The binder covers a patch on a bacterial polymerase nucleotidyl transferase domain-containing protein where a helix lies beside strands and acidic loops. The helix presents arginines toward one end, glutamates toward the other, and an exposed tyrosine and tryptophan.

The target sequence is: MDKQLLLNKIKQAVQVIEPQAQIFLYGSRARNDAQPDSDWDILVLVDGITNPTRTSQIRRQIYEIEWETEEVICTIVRSKNQWEHPLLKTTPFWQSVNKEAIML

The starting design, an 86-residue minibinder, is: RRELFLRAQSMLVRKVERLLRMGRKAGKASEEVARQIEEQVERARKEGLEGMKEAARRIVVLLGKITEEAGQQFKSFFGFALELMQ

The two are predicted to dock like this:
Amino acid sequence: MDKQLLLNKIKQAVQVIEPQAQIFLYGSRARNDAQPDSDWDILVLVDGITNPTRTSQIRRQIYEIEWETEEVICTIVRSKNQWEHPLLKTTPFWQSVNKEAIML
Amino acid sequence: RRELFLRAQSMLVRKVERLLRMGRKAGKASEEVARQIEEQVERARKEGLEGMKEAARRIVVLLGKITEEAGQQFKSFFGFALELMQ
């Protein structure tokens, strides 16, 4: 699947549900060192408090894309406040994403 | 159709392997849990629809031992796949 086409599908699908979400690509696809069968790592940051309903709605849109394209897309949904929390910023995960992420 | 089943089977396998790989990188997947997940993946590859459903139910529990989020993510993904096959 063409990288830009897939990322546009993901962006549009998420923004239908969460128009103000910030959407980031990270991992090997963001670093441009992915293999052809590498999965896609997506971070979605939303305003307010996350809950199972919001997360489920976003993931369902992503599942439809996965089914259509046969790509594996792993999505993490967090609030913007959670993502900016000082304790989270000390984790290797946060630091890795912050270093390499590309905003969609 | 049969095509939908084979596609769901393939996507199930790929999703489980991705979630397990993430758990291994985080140091949260014990060798025994990883081995049990891989056994259930093999069952899902070889058995028909009911066998795949049984393997999937066990995989939900096993991934949950790694992280609650991994178990829930797989559970919802497989639920979506089952809806498509109806």

The binder's first helix runs from target Trp67 across the strand residues Val72 to Cys74 and on to Asp39 and Asp41. Its fourth helix lies against target Arg59, Arg60 and Tyr63. All structures and changes in binding described here are computed, with none measured by experiment. Each trial makes one or more swaps in the baseline, the best design up to that point.

## Trial 1: K15N

Lys15, in the binder's first helix, forms a salt bridge with target Glu66 and a hydrogen bond to the backbone of Ile73. Swapping it for asparagine is predicted to destabilize the complex greatly. The variant has no reliable modelled position on the target, but a short, neutral amide probably lacks both the reach and the charge to link the target's helix and strand. Lys15 stays.

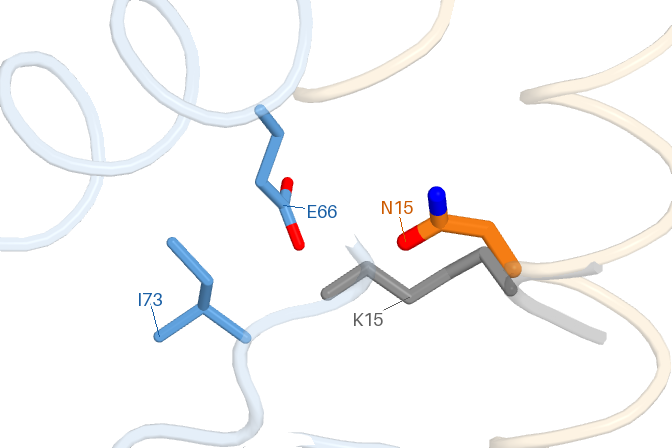
The K15N swap beside target Glu66 and Ile73, with the old side chain in gray, the new one in orange and target residues in blue. The close-ups each come from a single predicted structure, whose polar contacts are dashed; the discussion ignores those that don't recur across predictions.

## Trial 2: A8R

Binder Ala8, which rests against target Trp67, becomes arginine. The swap is predicted to be harmless but brings no gain, so alanine remains. Arg8 still meets the tryptophan, while binder Arg7 loses its packing against that residue and Phe77 comes into contact with it. The site seems to have room for a larger side chain without rewarding it.

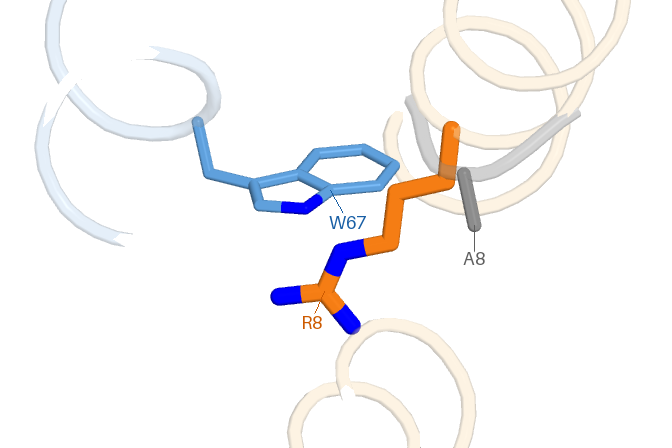
The A8R swap next to target Trp67.

## Trial 3: R14L

Leucine replaces binder Arg14, which hydrogen-bonds to the backbone of target Glu70 and leans on Val72. Predicted affinity falls, and the baseline stands. The new contacts are uncertain. Leucine could in principle pack against a valine, but its side chain cannot donate a hydrogen bond, which may account for the loss.

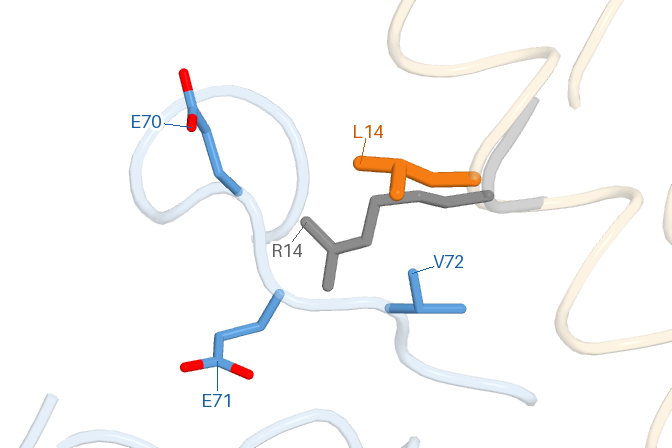
The R14L swap with target Glu70, Glu71 and Val72.

## Trial 4: E69R

Glu69, in the binder's fourth helix, pairs with target Arg59 and Arg78. Reversing its charge with arginine is predicted to be harmful, and the swap is dropped. No dependable arrangement of the complex emerges. The likely cause is repulsion, since a positive group now occupies a position that faced the target's arginines.

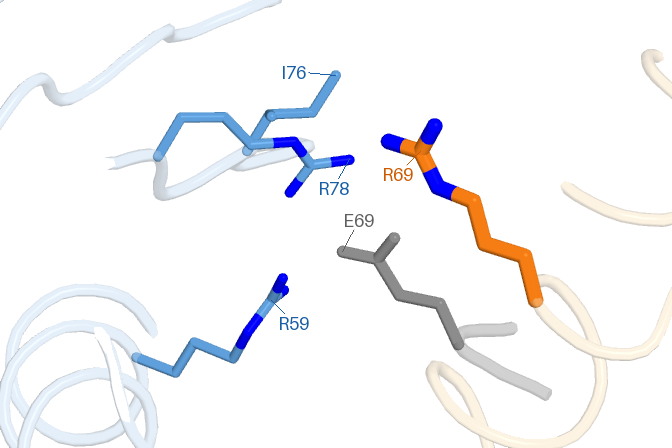
The E69R swap near target Arg59, Ile76 and Arg78.

## Trial 5: R21H

Binder Arg21, a salt-bridge partner of target Asp39, is swapped for histidine. Predicted affinity is essentially unchanged, and the baseline keeps arginine. His21 makes no lasting contact with the target, so the original bridge appears to contribute little, perhaps because binder Arg18 also pairs with Asp39.

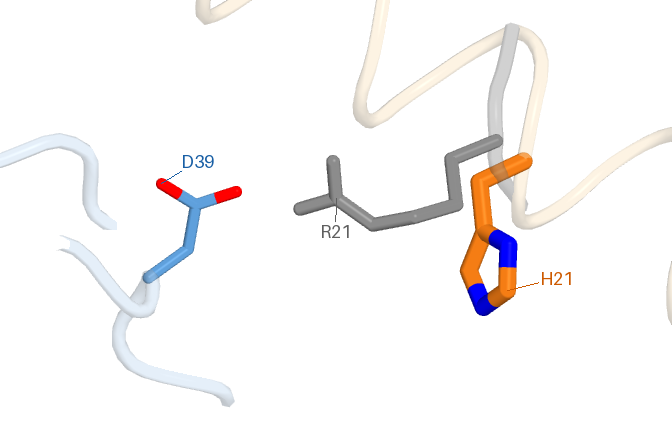
The R21H swap beside target Asp39.

## Trial 6: R18I and E69M

Isoleucine replaces binder Arg18, which bridges to target Asp39 and Asp41 and touches Cys74. Methionine also replaces binder Glu69, the partner of target Arg59 and Arg78. Together the swaps are predicted to destabilize the complex severely, and neither is kept. The binder can no longer be placed with confidence. Removing charge pairs from both helices is a plausible cause, although the cost cannot be divided between the swaps.

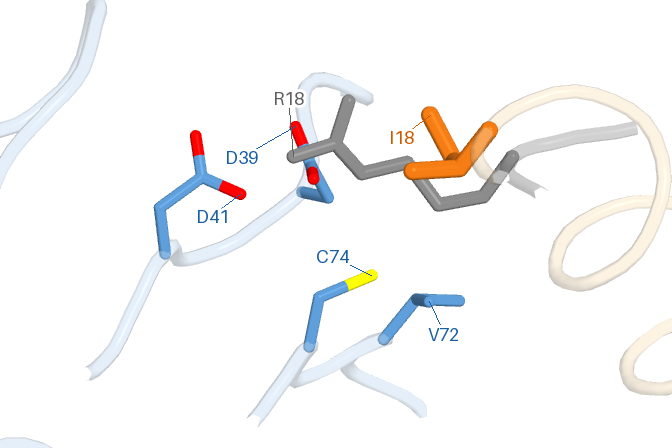
The R18I swap among target Asp39, Asp41, Val72 and Cys74.

## Trial 7: Q73D

Binder Gln73 lies against target Arg59 and makes a backbone hydrogen bond to Tyr63. With aspartate in its place, predicted affinity rises sharply, and Q73D enters the baseline. Asp73 retains those contacts while adding a salt bridge to Arg59 and a further hydrogen bond to Tyr63. Nearby, binder Ser76 trades its hydrogen bond to that tyrosine for packing. A short carboxylate seems well placed to serve the arginine and the tyrosine at once.

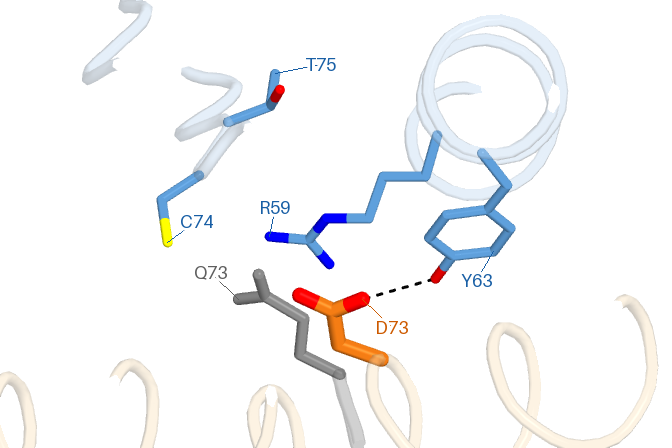
The Q73D swap with target Arg59, Tyr63, Cys74 and Thr75.

## Trial 8: R18K

Binder Arg18, which pairs with target Asp39 and Asp41 and lies against Cys74, becomes lysine. The swap is predicted to stabilize the complex and is carried forward. In this model Lys18 bridges only to Asp41, but it still touches Asp39 and Cys74 and now reaches Val72. Its slimmer tip may fit the strand better while preserving a positive charge beside the aspartates.

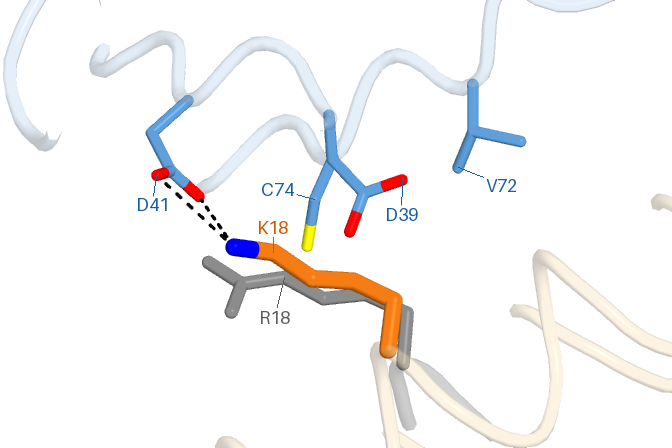
The R18K swap among target Asp39, Asp41, Val72 and Cys74.

## Trial 9: R7N

Binder Arg7 lies along target Trp67 and Glu70, hydrogen-bonding to the backbone of the former and forming a salt bridge with the latter. A swap to asparagine is predicted to be harmful, so arginine stays. Asn7 only grazes these residues. It is probably too short to stand in for arginine, and a new contact between binder Phe77 and Trp67 does not make up the difference.

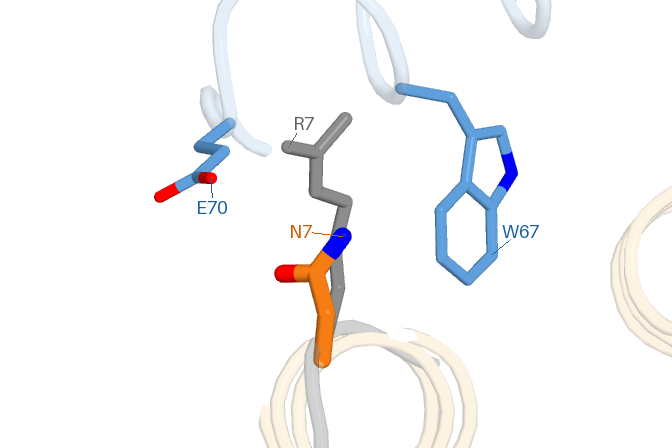
The R7N swap beside target Trp67 and Glu70.

## Trial 10: S76V

Valine takes the place of binder Ser76, which in the baseline sits against target Tyr63. Predicted affinity falls steeply, and the swap is set aside. Val76 touches the same tyrosine, so the contacts do not explain the result. One possibility is that a nonpolar side chain branched close to the backbone suits neither the helix nor its polar surroundings.

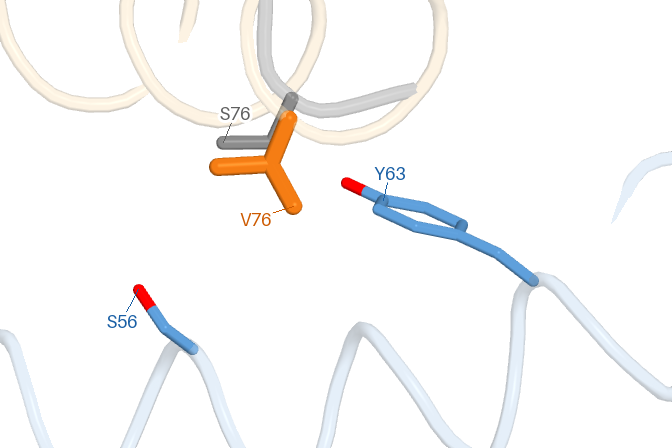
The S76V swap near target Ser56 and Tyr63.

## Trial 11: R7A

Binder Arg7, with its hold on target Trp67 and Glu70, is swapped for alanine. This is predicted to destabilize the complex strongly, leaving the baseline as it is. Ala7 scarcely reaches either partner. Binder Met11 gains contact with target Val72, and binder Phe77 with Glu66 and Trp67, but these shifts do not compensate. Taken with R7N, the result suggests that this position needs length and positive charge.

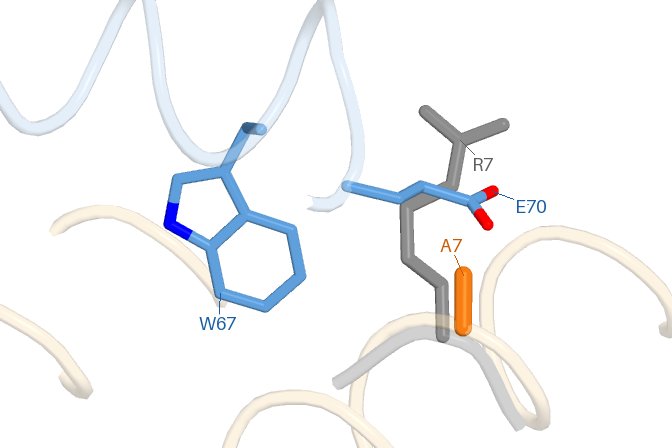
The R7A swap beside target Trp67 and Glu70.

## Trial 12: S76E

Glutamate takes the place of binder Ser76, the neighbour of target Tyr63. The swap is predicted to be helpful and joins the baseline. Glu76 stays against the tyrosine, hydrogen-bonds to target Ser56 and forms a salt bridge with Arg59. In exchange, binder Asp73 loses its bridge to that arginine and Glu69 no longer packs against it. Unlike serine or valine, glutamate apparently has the reach and charge to engage these polar partners.

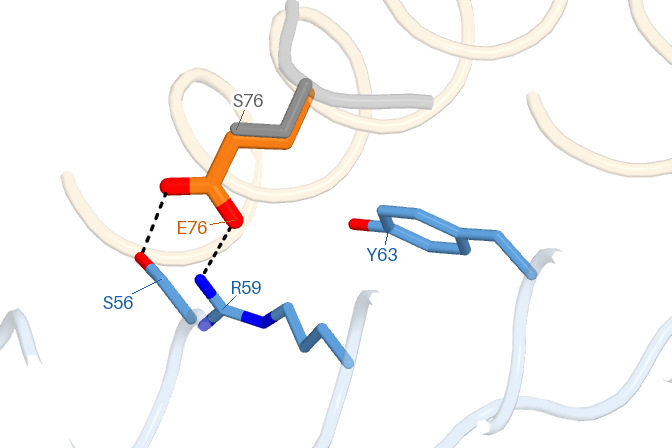
The S76E swap with target Ser56, Arg59 and Tyr63.

## Trial 13: D73E

Binder Asp73, which touches target Arg59 and hydrogen-bonds to Tyr63, is lengthened to glutamate. Predicted affinity falls, so aspartate is retained. Glu73 forms a salt bridge with Arg59 but keeps only the backbone hydrogen bond to Tyr63. Binder Glu76 meanwhile loses its own bridge to Arg59 and bonds to the tyrosine. Since the charge is unchanged, the extra methylene probably pushes the neighbouring acids into a less favorable arrangement.

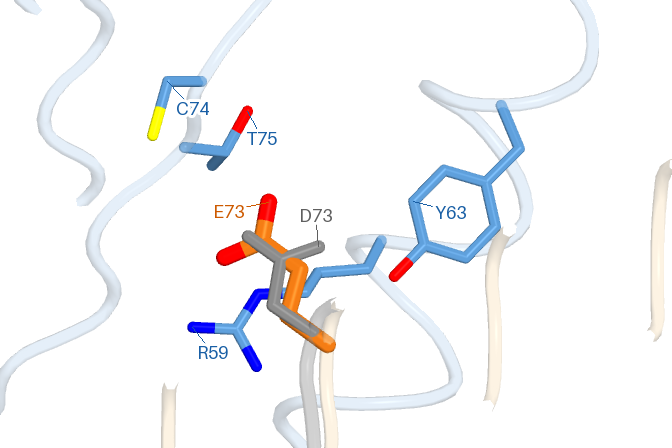
The D73E swap with target Arg59, Tyr63, Cys74 and Thr75.

## Trial 14: F77L and L84K

Binder Phe77, against target Tyr63, becomes leucine, and binder Leu84, against Trp67, becomes lysine. The pair is predicted to stabilize the complex, and both swaps are carried forward. Leu77 still meets Tyr63, which binder Met11 now touches too. Lys84 keeps the tryptophan contact and adds a salt bridge to target Glu64. The gain may come from that bridge, from repacking around the tyrosine or from both, as neither swap is tested alone.

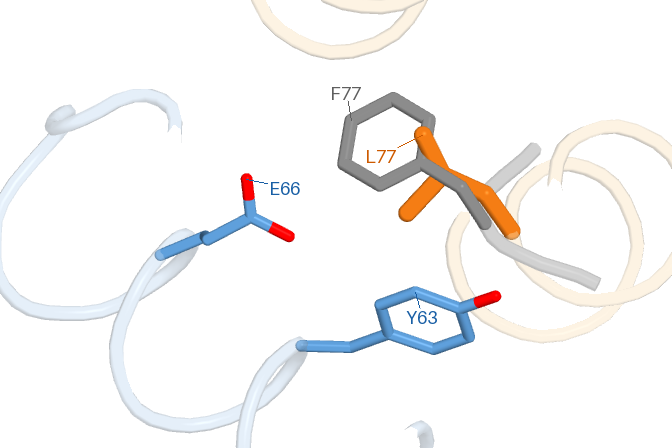
The F77L swap near target Tyr63 and Glu66.

## Trial 15: K18L and L77G

In the current baseline, binder Lys18 pairs with target Asp39 and Asp41 and touches Cys74, while binder Leu77 rests on Tyr63. Swapping them for leucine and glycine, respectively, is predicted to be harmful, and neither is adopted. Leu18 packs against Asp39, Val72 and Cys74 without any salt bridge, and Gly77 is almost out of contact with Tyr63. Lost charge pairing, lost packing and glycine's tendency to loosen helices could each contribute.

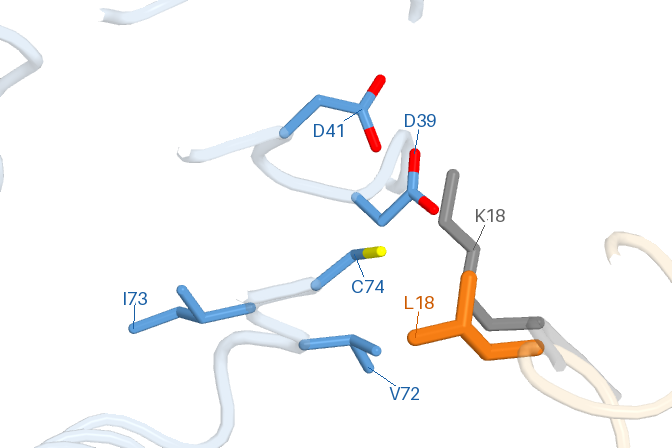
The K18L swap among target Asp39, Asp41, Val72, Ile73 and Cys74.

## Trial 16: A8I

Isoleucine replaces binder Ala8 at its contact with target Trp67. Predicted affinity holds about level, and alanine stays. Ile8 also lies against the tryptophan, while binder Arg7 loses its packing and salt bridge with target Glu70 and binder Met11 leaves Tyr63. As with arginine here, any benefit of added bulk may be offset by disturbed neighbours.

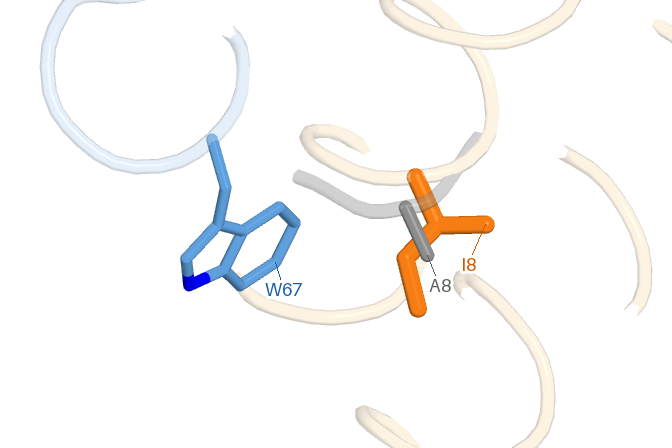
The A8I swap next to target Trp67.

## Trial 17: E83D

Binder Glu83, which forms a salt bridge with target Arg60, is shortened to aspartate. The swap is predicted to be harmless, though without benefit, and the baseline keeps glutamate. Asp83 makes the same bridge, suggesting that the flexible arginine can accommodate an acid of either length.

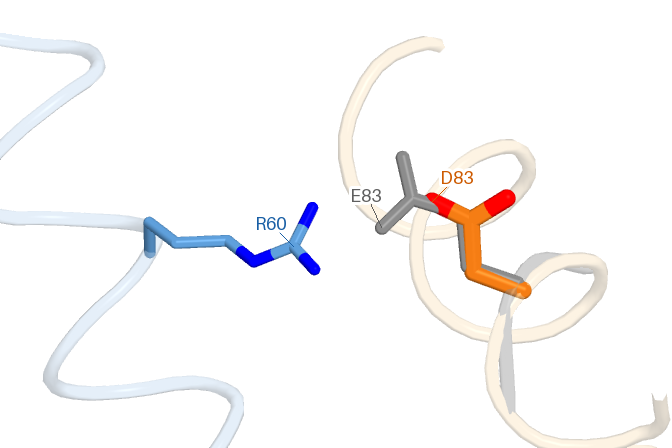
The E83D swap beside target Arg60.

## What the target wants from a binder

The best design overall is the variant from trial 14, which carries R18K, Q73D, S76E, F77L and L84K. Its predicted affinity is far above that of the start, and its interface is modelled with confidence.

Its sequence is: RRELFLRAQSMLVRKVEKLLRMGRKAGKASEEVARQIEEQVERARKEGLEGMKEAARRIVVLLGKITEEAGQDFKELFGFALEKMQ

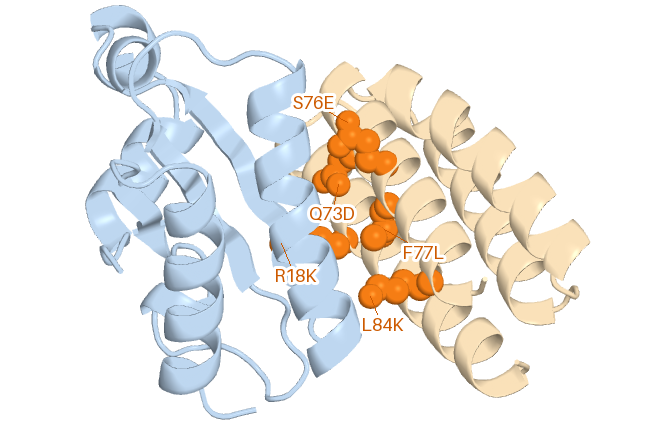
The whole final complex, with the target in pale blue, the binder in pale orange and the side chains that differ from the start as orange spheres.

Along the binder's first helix, the predictions favor long, positive side chains. Arg7, Arg14 and Lys15 donate hydrogen bonds to the target's backbone, and Arg7 and Lys15 also pair with its Glu70 and Glu66. At binder position 18, facing target Asp39 and Asp41, lysine is preferred to arginine.

Along the fourth helix, they favor acids around target Arg59 and Tyr63: glutamate at position 69, the shorter aspartate at 73 and glutamate at 76. Between the charged regions, binder Met11, Leu77 and Phe80 cover the aromatic patch of target Tyr63 and Trp67, with Lys84 reaching Glu64 at its edge. Met11 and Phe80 are never varied, and Leu77 and Lys84 are supported only as a pair. Binder positions 8, 21 and 83 tolerate the swaps tried.

The predictions argue against short or uncharged replacements at binder positions 7, 14 and 15, a positive charge at 69, a longer side chain at 73 and valine at 76. Nonpolar residues at 18 and 69 and glycine at 77 are also suspect, although each appears only alongside another swap.